The surface covered by this binder ran across a sheet of strands and onto two loops, one rich in arginine and the other next to a tryptophan. The target was a Nudix hydrolase domain-containing protein, and the binder a 65-residue, three-helix miniprotein. All structures were predictions and all changes in binding were calculated from them, with nothing measured.

Target sequence: MANRQLRVAAYAVCIQDSRILLARWVGPDSKLWTMPGGGIRHGEDPYDAAIREVEEETGYTVEIDDLLGIDSVHHRYARRRGRDADFHGLRVVYTAHVVGGQLRHETNGSTDQAAWIELDRVAELPRVPLVDIALSLHQTRPAQGRVQTPA

Starting binder: DEFTEEEEDEIDEILKEMFSSPKLVELFEALRIQFIKKNGPGSDPEFLRKFFKWLRKELDEVLKR

Backbone model:
């Protein structure tokens, strides 16, 4: 029971001038690009959470344009003696556009920068899988808001 | 061959931290992929010890800040 976690999060895909707005996580050995977004606070609408997280991570104020979809991620690690870890995440993905603010970099947070990345260069970057999921949702705009696995 | 109770406790702590937020879960997905690219795939206890020791260091540096 205590090993099961359900978390909800909201993200925004901002694409303009053939560039996507991304943030970068920095560890000692790893630098990984991520989607702007994060956990929805208790009592907070996903719409508002996406806007808040984009501002916190990038410095930009955005307006939401559309809901692209809801992605479900589930990680289960079967372990001995009731040590199972079971995580379920629901990730609400919007598309948005910048209406104000300016790009800034965190100095004391888990991300060290935000940047506009050329769409045709994203595949070259070390990145979290959600970046590809969000781009697929943006590109294909599925009516049911669900990423389809290519055949 | 098998994890000790201490090793199991250390893994539990790491997983609890990773699953505490959606952003850390996203990173866990990517960090696991990067580790496998660098070290090859595996599922045996020695592989997992290396992975979780490495992951502990990645997380500690970030979470301290």
């Amino acid at each position: 029971m205590a090993n099961r976690q359900l978390r909800v999060a909201a993200y925004a895909v901002c694409i303009q001038d053939s560039r996507i707005l991304l943030a970068r996580w920095v560890g000692p050995d790893s630098k990984l690009w991520t989607m702007p977004g994060g956990g929805i606070r208790h009592g907070e609408d996903p719409y508002d959470a996406a806007i808040r997280e984009v501002e916190e991570e990038t410095g930009y104020t955005v307006e939401i344009d559309d809901l692209l979809g809801i992605d479900s991620v589930h990680h289960r690690y079967a372990r001995r003696r009731g040590r199972d870890a079971d995580f379920h995440g629901l990730r609400v993905v919007y598309t948005a556009h910048v209406v104000g603010g300016q790009l800034r970099h965190e100095t004391n947070g888990s991300t060290d920068q935000a940047a506009w990345i050329e769409l045709d260069r994203v595949a070259e970057l070390p990145r979290v899988p959600l970046v590809d999921i969000a781009l697929s949702l943006h590109q294909t705009r599925p009516a049911q808001g669900r990423v389809q696995t290519p055949a | 061959d098998e994890f000790t109770e201490e090793e199991e406790d250390e893994i539990d702590e790491i997983l609890k931290e990773m699953f505490s937020s959606p952003k850390l879960v996203e990173l866990f997905e990517a960090l696991r992929i990067q580790f496998i690219k660098k070290n090859g795939p595996g599922s045996d206890p020695e592989f997992l010890r290396k992975f979780f020791k490495w992951l502990r260091k990645e997380l500690d540096e970030v979470l301290k800040r």

Binder helix 1 presented acidic side chains to target R79, R80 and R83, helix 2 lay across the strands, and helix 3 reached the target's W25 to S30 stretch. Every replacement below was in the binder, and each mutant was built from and compared with the incumbent, the best design at that point.

V25A/Q34N was predicted to be neutral. Alanine still reached target F87, while the shorter asparagine gave up glutamine's hydrogen bond to target S30 and its packing against L32. Those contacts apparently counted for little in this pairing, and the starting design stayed.

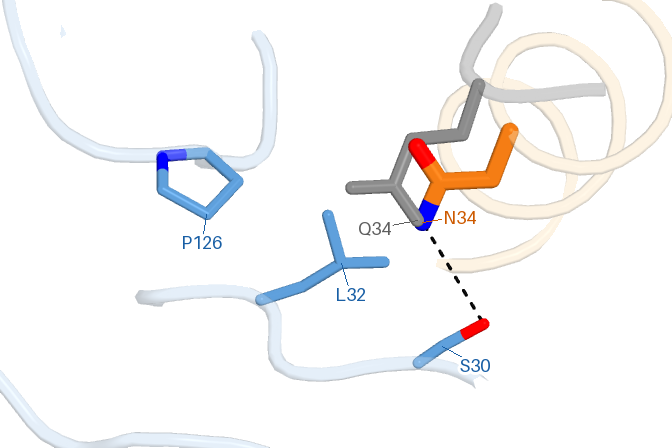
Q34N near target S30 and L32, with the old side chain gray, the new one orange and target residues blue. In every panel, a dashed line is a polar contact in that particular model; the text goes by what most predictions agree on, which may be fewer bonds.

E8D/P22Q also ranked level with the start. Aspartate kept the salt bridges to target R79 and R80 and added one to R83. Glutamine retained proline's contact with target A9 but traded R7 and G39 for F87 and R91, with no net benefit from the pair.

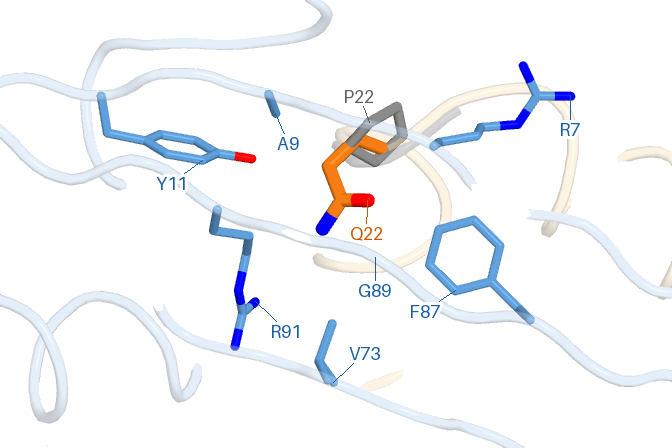
P22Q among target R7, A9, F87 and R91.

R65Q left the ranking essentially unchanged. The terminal arginine had only grazed target N108, and glutamine merely brushed V26, S110 and D112, so there was probably little to gain or lose.

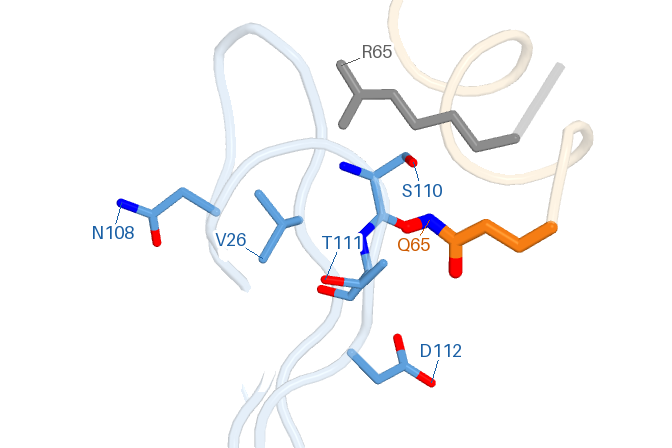
R65Q with target V26, N108, S110 and D112.

F47Y ranked better and became the incumbent. Neither ring made a lasting target contact from this helix 3 position, and elsewhere binder E8 stopped packing against target R83. The contacts did not explain why an added hydroxyl helped.

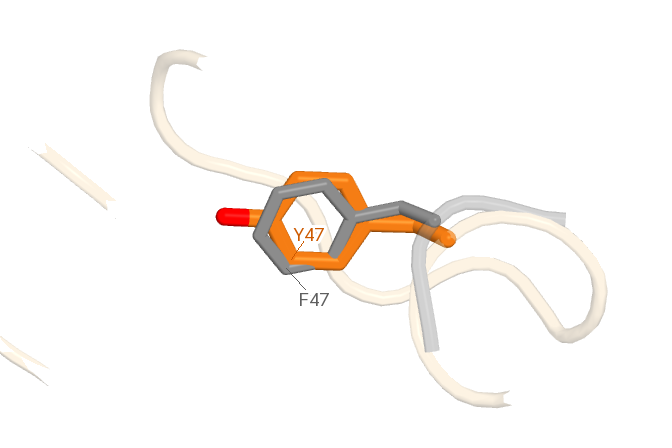
F47Y, with no target residue near enough to show.

F19L/L27Q was predicted to be strongly deleterious. Binder F19 had nestled among target H75, Y77, A85 and F87, and binder L27 against target W25, but the mutant could not be placed reliably. Shrinking one hydrophobic side chain and making another polar plausibly undermined both patches, although their shares could not be separated.

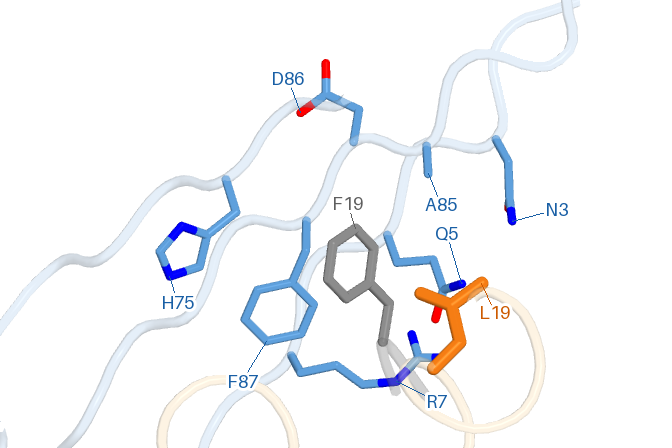
F19L overlaid on the earlier design's pose, near target H75, A85 and F87.

E26Q ranked worse. Glutamine preserved glutamate's hydrogen bond to target Y11 and its packing with Y11, V128 and L130, which suggested that the charge itself mattered on this face of helix 2. The cost may have been partly indirect, since nearby binder K23 lost its hydrogen bond to the target M35 backbone and its packing against G37.

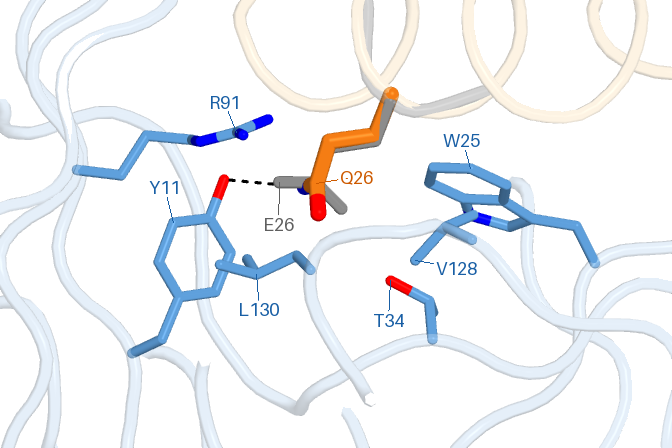
E26Q beside target Y11, V128 and L130.

L31H came out neutral. Leucine on helix 2 had rested against target L32, whereas the more polar histidine only skimmed S30 and L32. That hydrophobic contact seemed dispensable, though new contacts between binder E8 and target R83 may have compensated.

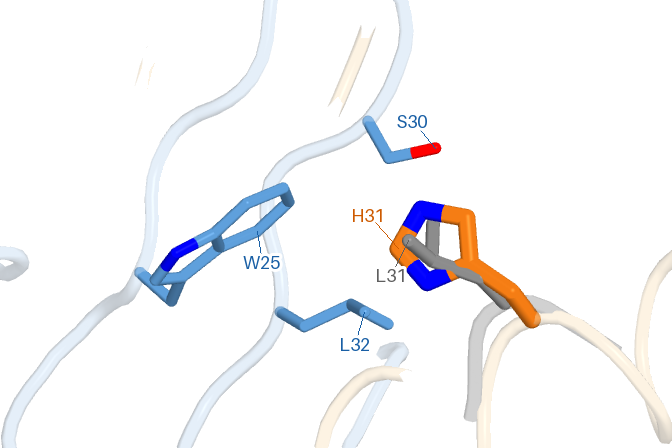
L31H near target W25, S30 and L32.

With E26W, the ranking fell sharply. Glutamate had fitted against target Y11, V128 and L130, but no dependable binding arrangement emerged for tryptophan. A bulky, uncharged indole probably suited neither the space nor the polar partner there.

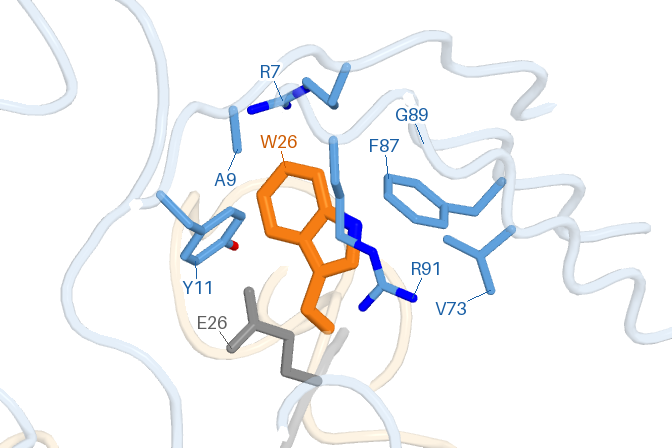
E26W with target Y11, F87 and R91.

E8D, now on its own, was predicted to be neutral. The shorter acid on helix 1 still paired with target R79 and R80 and also engaged R83, while binder E5 lost its salt bridge to R80. The flexible arginines appeared able to accommodate either length of acid.

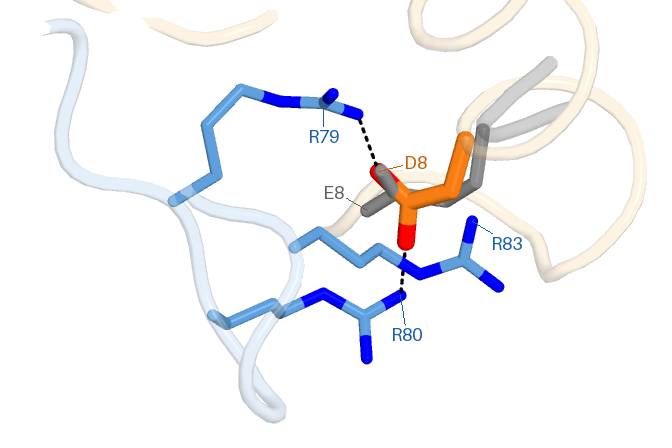
E8D among target R79, R80 and R83.

L31V ranked alongside the incumbent and was not kept. Valine lost leucine's contact with target L32, and binder E58 lost several contacts with the neighboring target loop. Gains elsewhere, including a hydrogen bond from binder E26 to target T34, may have balanced this.

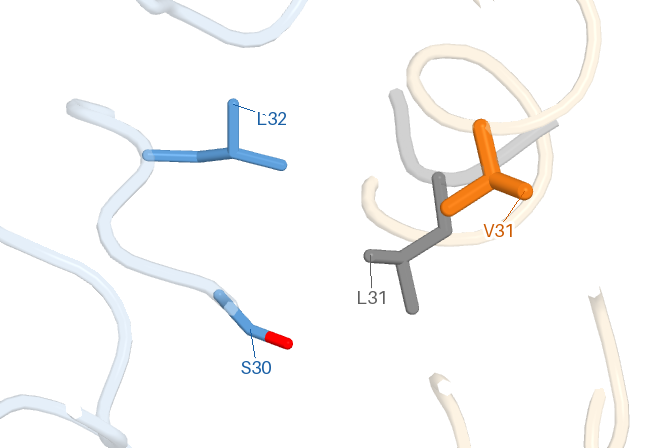
L31V near target S30 and L32.

V25N was predicted to be deleterious. Asparagine still touched target F87, but binder K23 lost its packing with target W25, G37 and G38. Since alanine had been tolerated in a double mutant, the likely trouble was placing a polar amide against an aromatic ring.

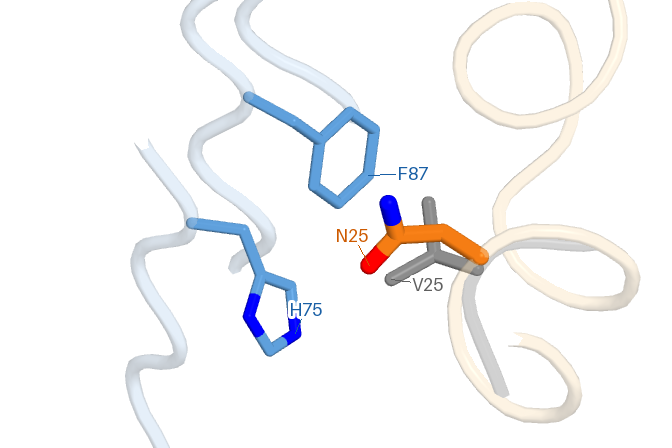
V25N beside target H75 and F87.

V62D was predicted to be beneficial, and joined F47Y in the incumbent. Valine near the end of helix 3 had simply leaned on target W25, whereas aspartate formed a hydrogen bond with it. Binder L31 and L59 also gained packing against W25. A tryptophan offers both an NH donor and a broad nonpolar face, and this arrangement plausibly made use of both.

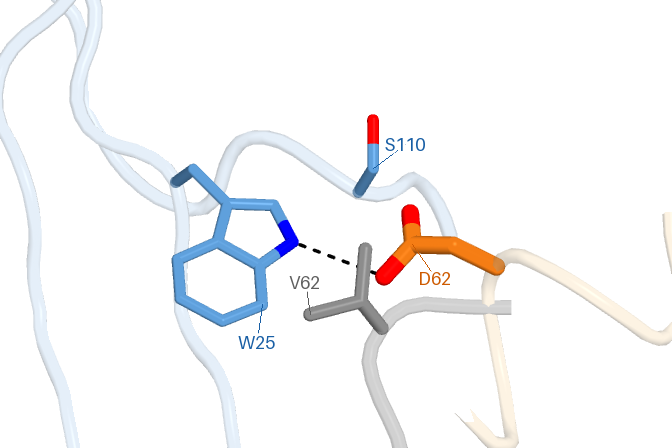
V62D with target W25 and S110, the old binder overlaid on the new pose.

F19Q/W54T ranked far worse. Glutamine kept target F87 and found N3, Q5 and R7, but abandoned phenylalanine's contacts with Y77, A85 and D86. Threonine lost tryptophan's hydrogen bond to target D29. A second large drop on removing F19 pointed toward that ring, although neither mutant isolated it.

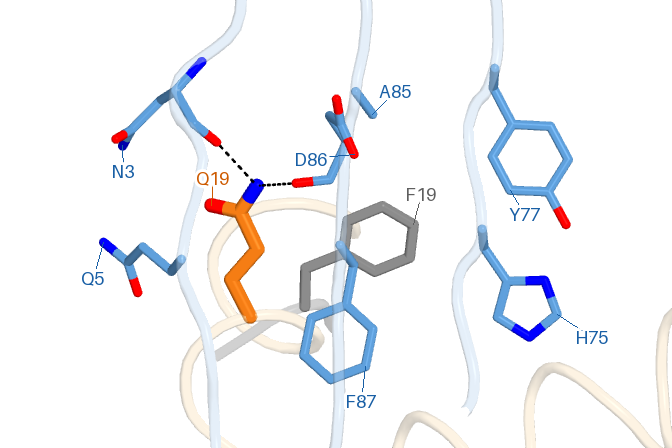
F19Q among target N3, Q5, Y77, A85 and F87.

For P45R, the prediction was strongly deleterious. Neither residue held a target contact from this helix 3 site, yet binder E26 lost its hydrogen bond to target Y11, and binder S20 its backbone hydrogen bond to target R7. Proline may have helped set the binder's shape, but the contacts gave no direct explanation.

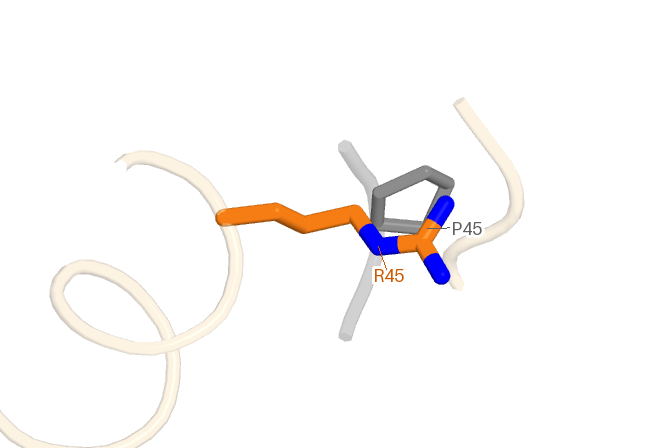
P45R, the old binder overlaid on the new pose, with no target residue close enough to show.

F3L/W54Y ranked better, and both replacements were carried forward. Leucine in the N-terminal loop only grazed target R80, where phenylalanine had made no stable contact in the incumbent, and tyrosine gave up the hydrogen bond to target D29. Binder E8 gained a backbone hydrogen bond to target R83, and binder F19 reached target Q5. The benefit may have been indirect and could not be assigned to either replacement.

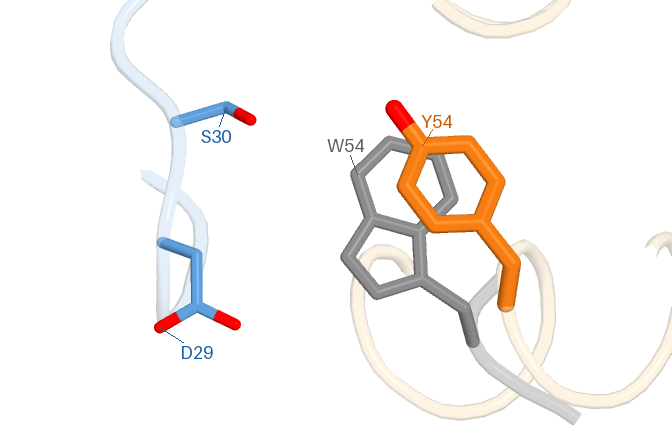
W54Y near target D29 and S30.

E58M ranked below this new incumbent. Glutamate on helix 3 had hydrogen-bonded to target S30 and the backbone of D29, despite lying near D29's negative charge. Methionine packed against target W25 and P28 instead, so the hydrogen bonds seemed worth more than relief from the repulsion.

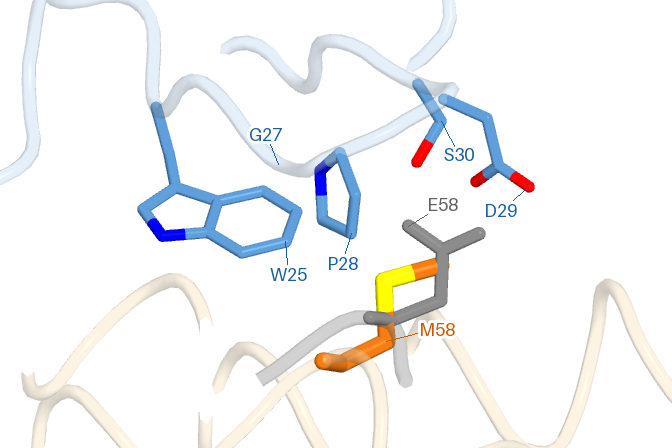
E58M with target W25, P28, D29 and S30.

E58V was likewise predicted to be deleterious. Valine made the same exchange of polar contacts for packing against target W25 and P28, and binder L59 again lost its contact with W25. Two differently shaped hydrophobic residues faring worse supported a need for a hydrogen-bonding group here.

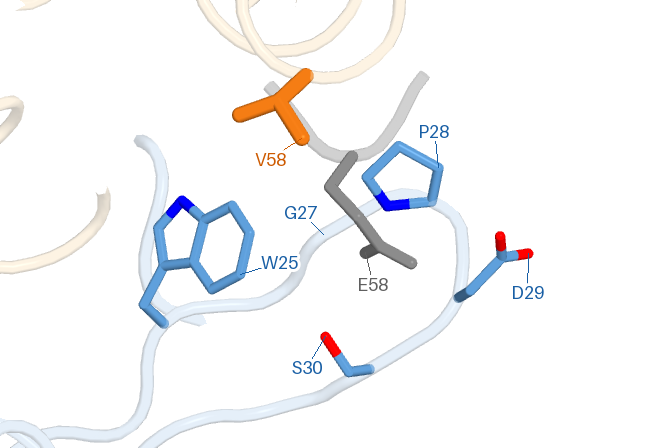
E58V with target W25, P28, D29 and S30.

I11M lowered the ranking. Isoleucine on helix 1 had lain against target R79, which methionine scarcely reached, and binder E8 lost its packing and backbone hydrogen bond with target R83. The stiffer, branched side chain probably gave better support to the arginine's aliphatic stem.

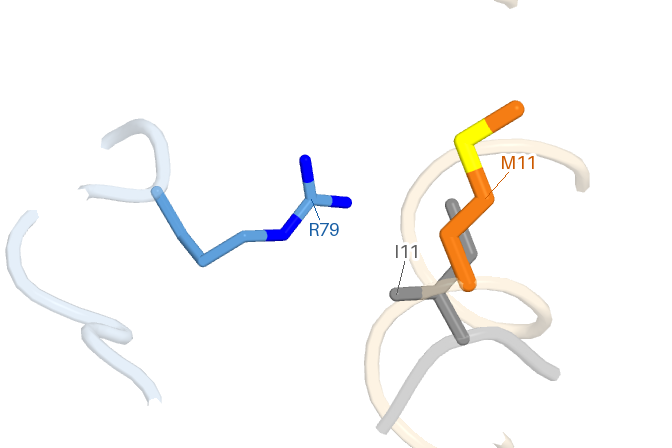
I11M beside target R79.

S20K/L31V ranked far worse. Lysine lost serine's backbone hydrogen bond to target R7, and valine kept target W25 but lost L32. The binder shifted, with helix 1 picking up target N3 while binder F19 left target Y77 and A85. L31V alone had been neutral, which cast suspicion on S20K, though that test had used an earlier incumbent.

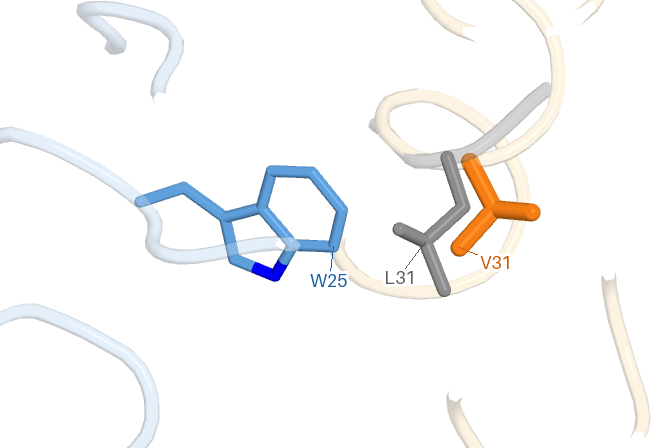
L31V near target W25, the old binder overlaid on the new pose.

The best design overall carried F3L/F47Y/W54Y/V62D. It ranked far better than the start, and its interface was predicted with confidence.

Final binder: DELTEEEEDEIDEILKEMFSSPKLVELFEALRIQFIKKNGPGSDPEYLRKFFKYLRKELDEDLKR

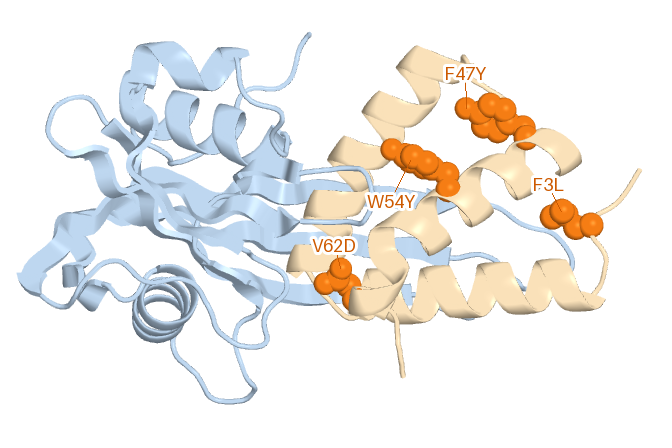
The final complex, with the target pale blue, the binder pale orange and side chains that differ from the start as orange spheres.

Taken together, the predictions favored an acidic helix 1 facing the target's arginine loop, with either acid at binder position 8 and isoleucine at 11. They favored an aromatic ring at binder 19 against target Y77, A85 and F87, serine at 20, and a small nonpolar residue at 25. On helix 2, glutamate at 26 was preferred opposite target Y11. Binder K23 and E29 formed salt bridges with target E57 and R91, though neither was varied.

On helix 3, the preferred residues were hydrogen-bonding acids: glutamate at 58 for the target's D29 and S30 loop, and aspartate at 62 for target W25 and S110, with binder leucines packing around that tryptophan. Tyrosine at 47 and the L3/Y54 pair were favored for less clear reasons, while positions 31 and 65 tolerated the single replacements tried. The predictions argued against bulk or loss of charge at 26, a polar amide at 25, hydrophobic residues at 58, arginine in place of P45, and combinations that removed F19 or put lysine at 20.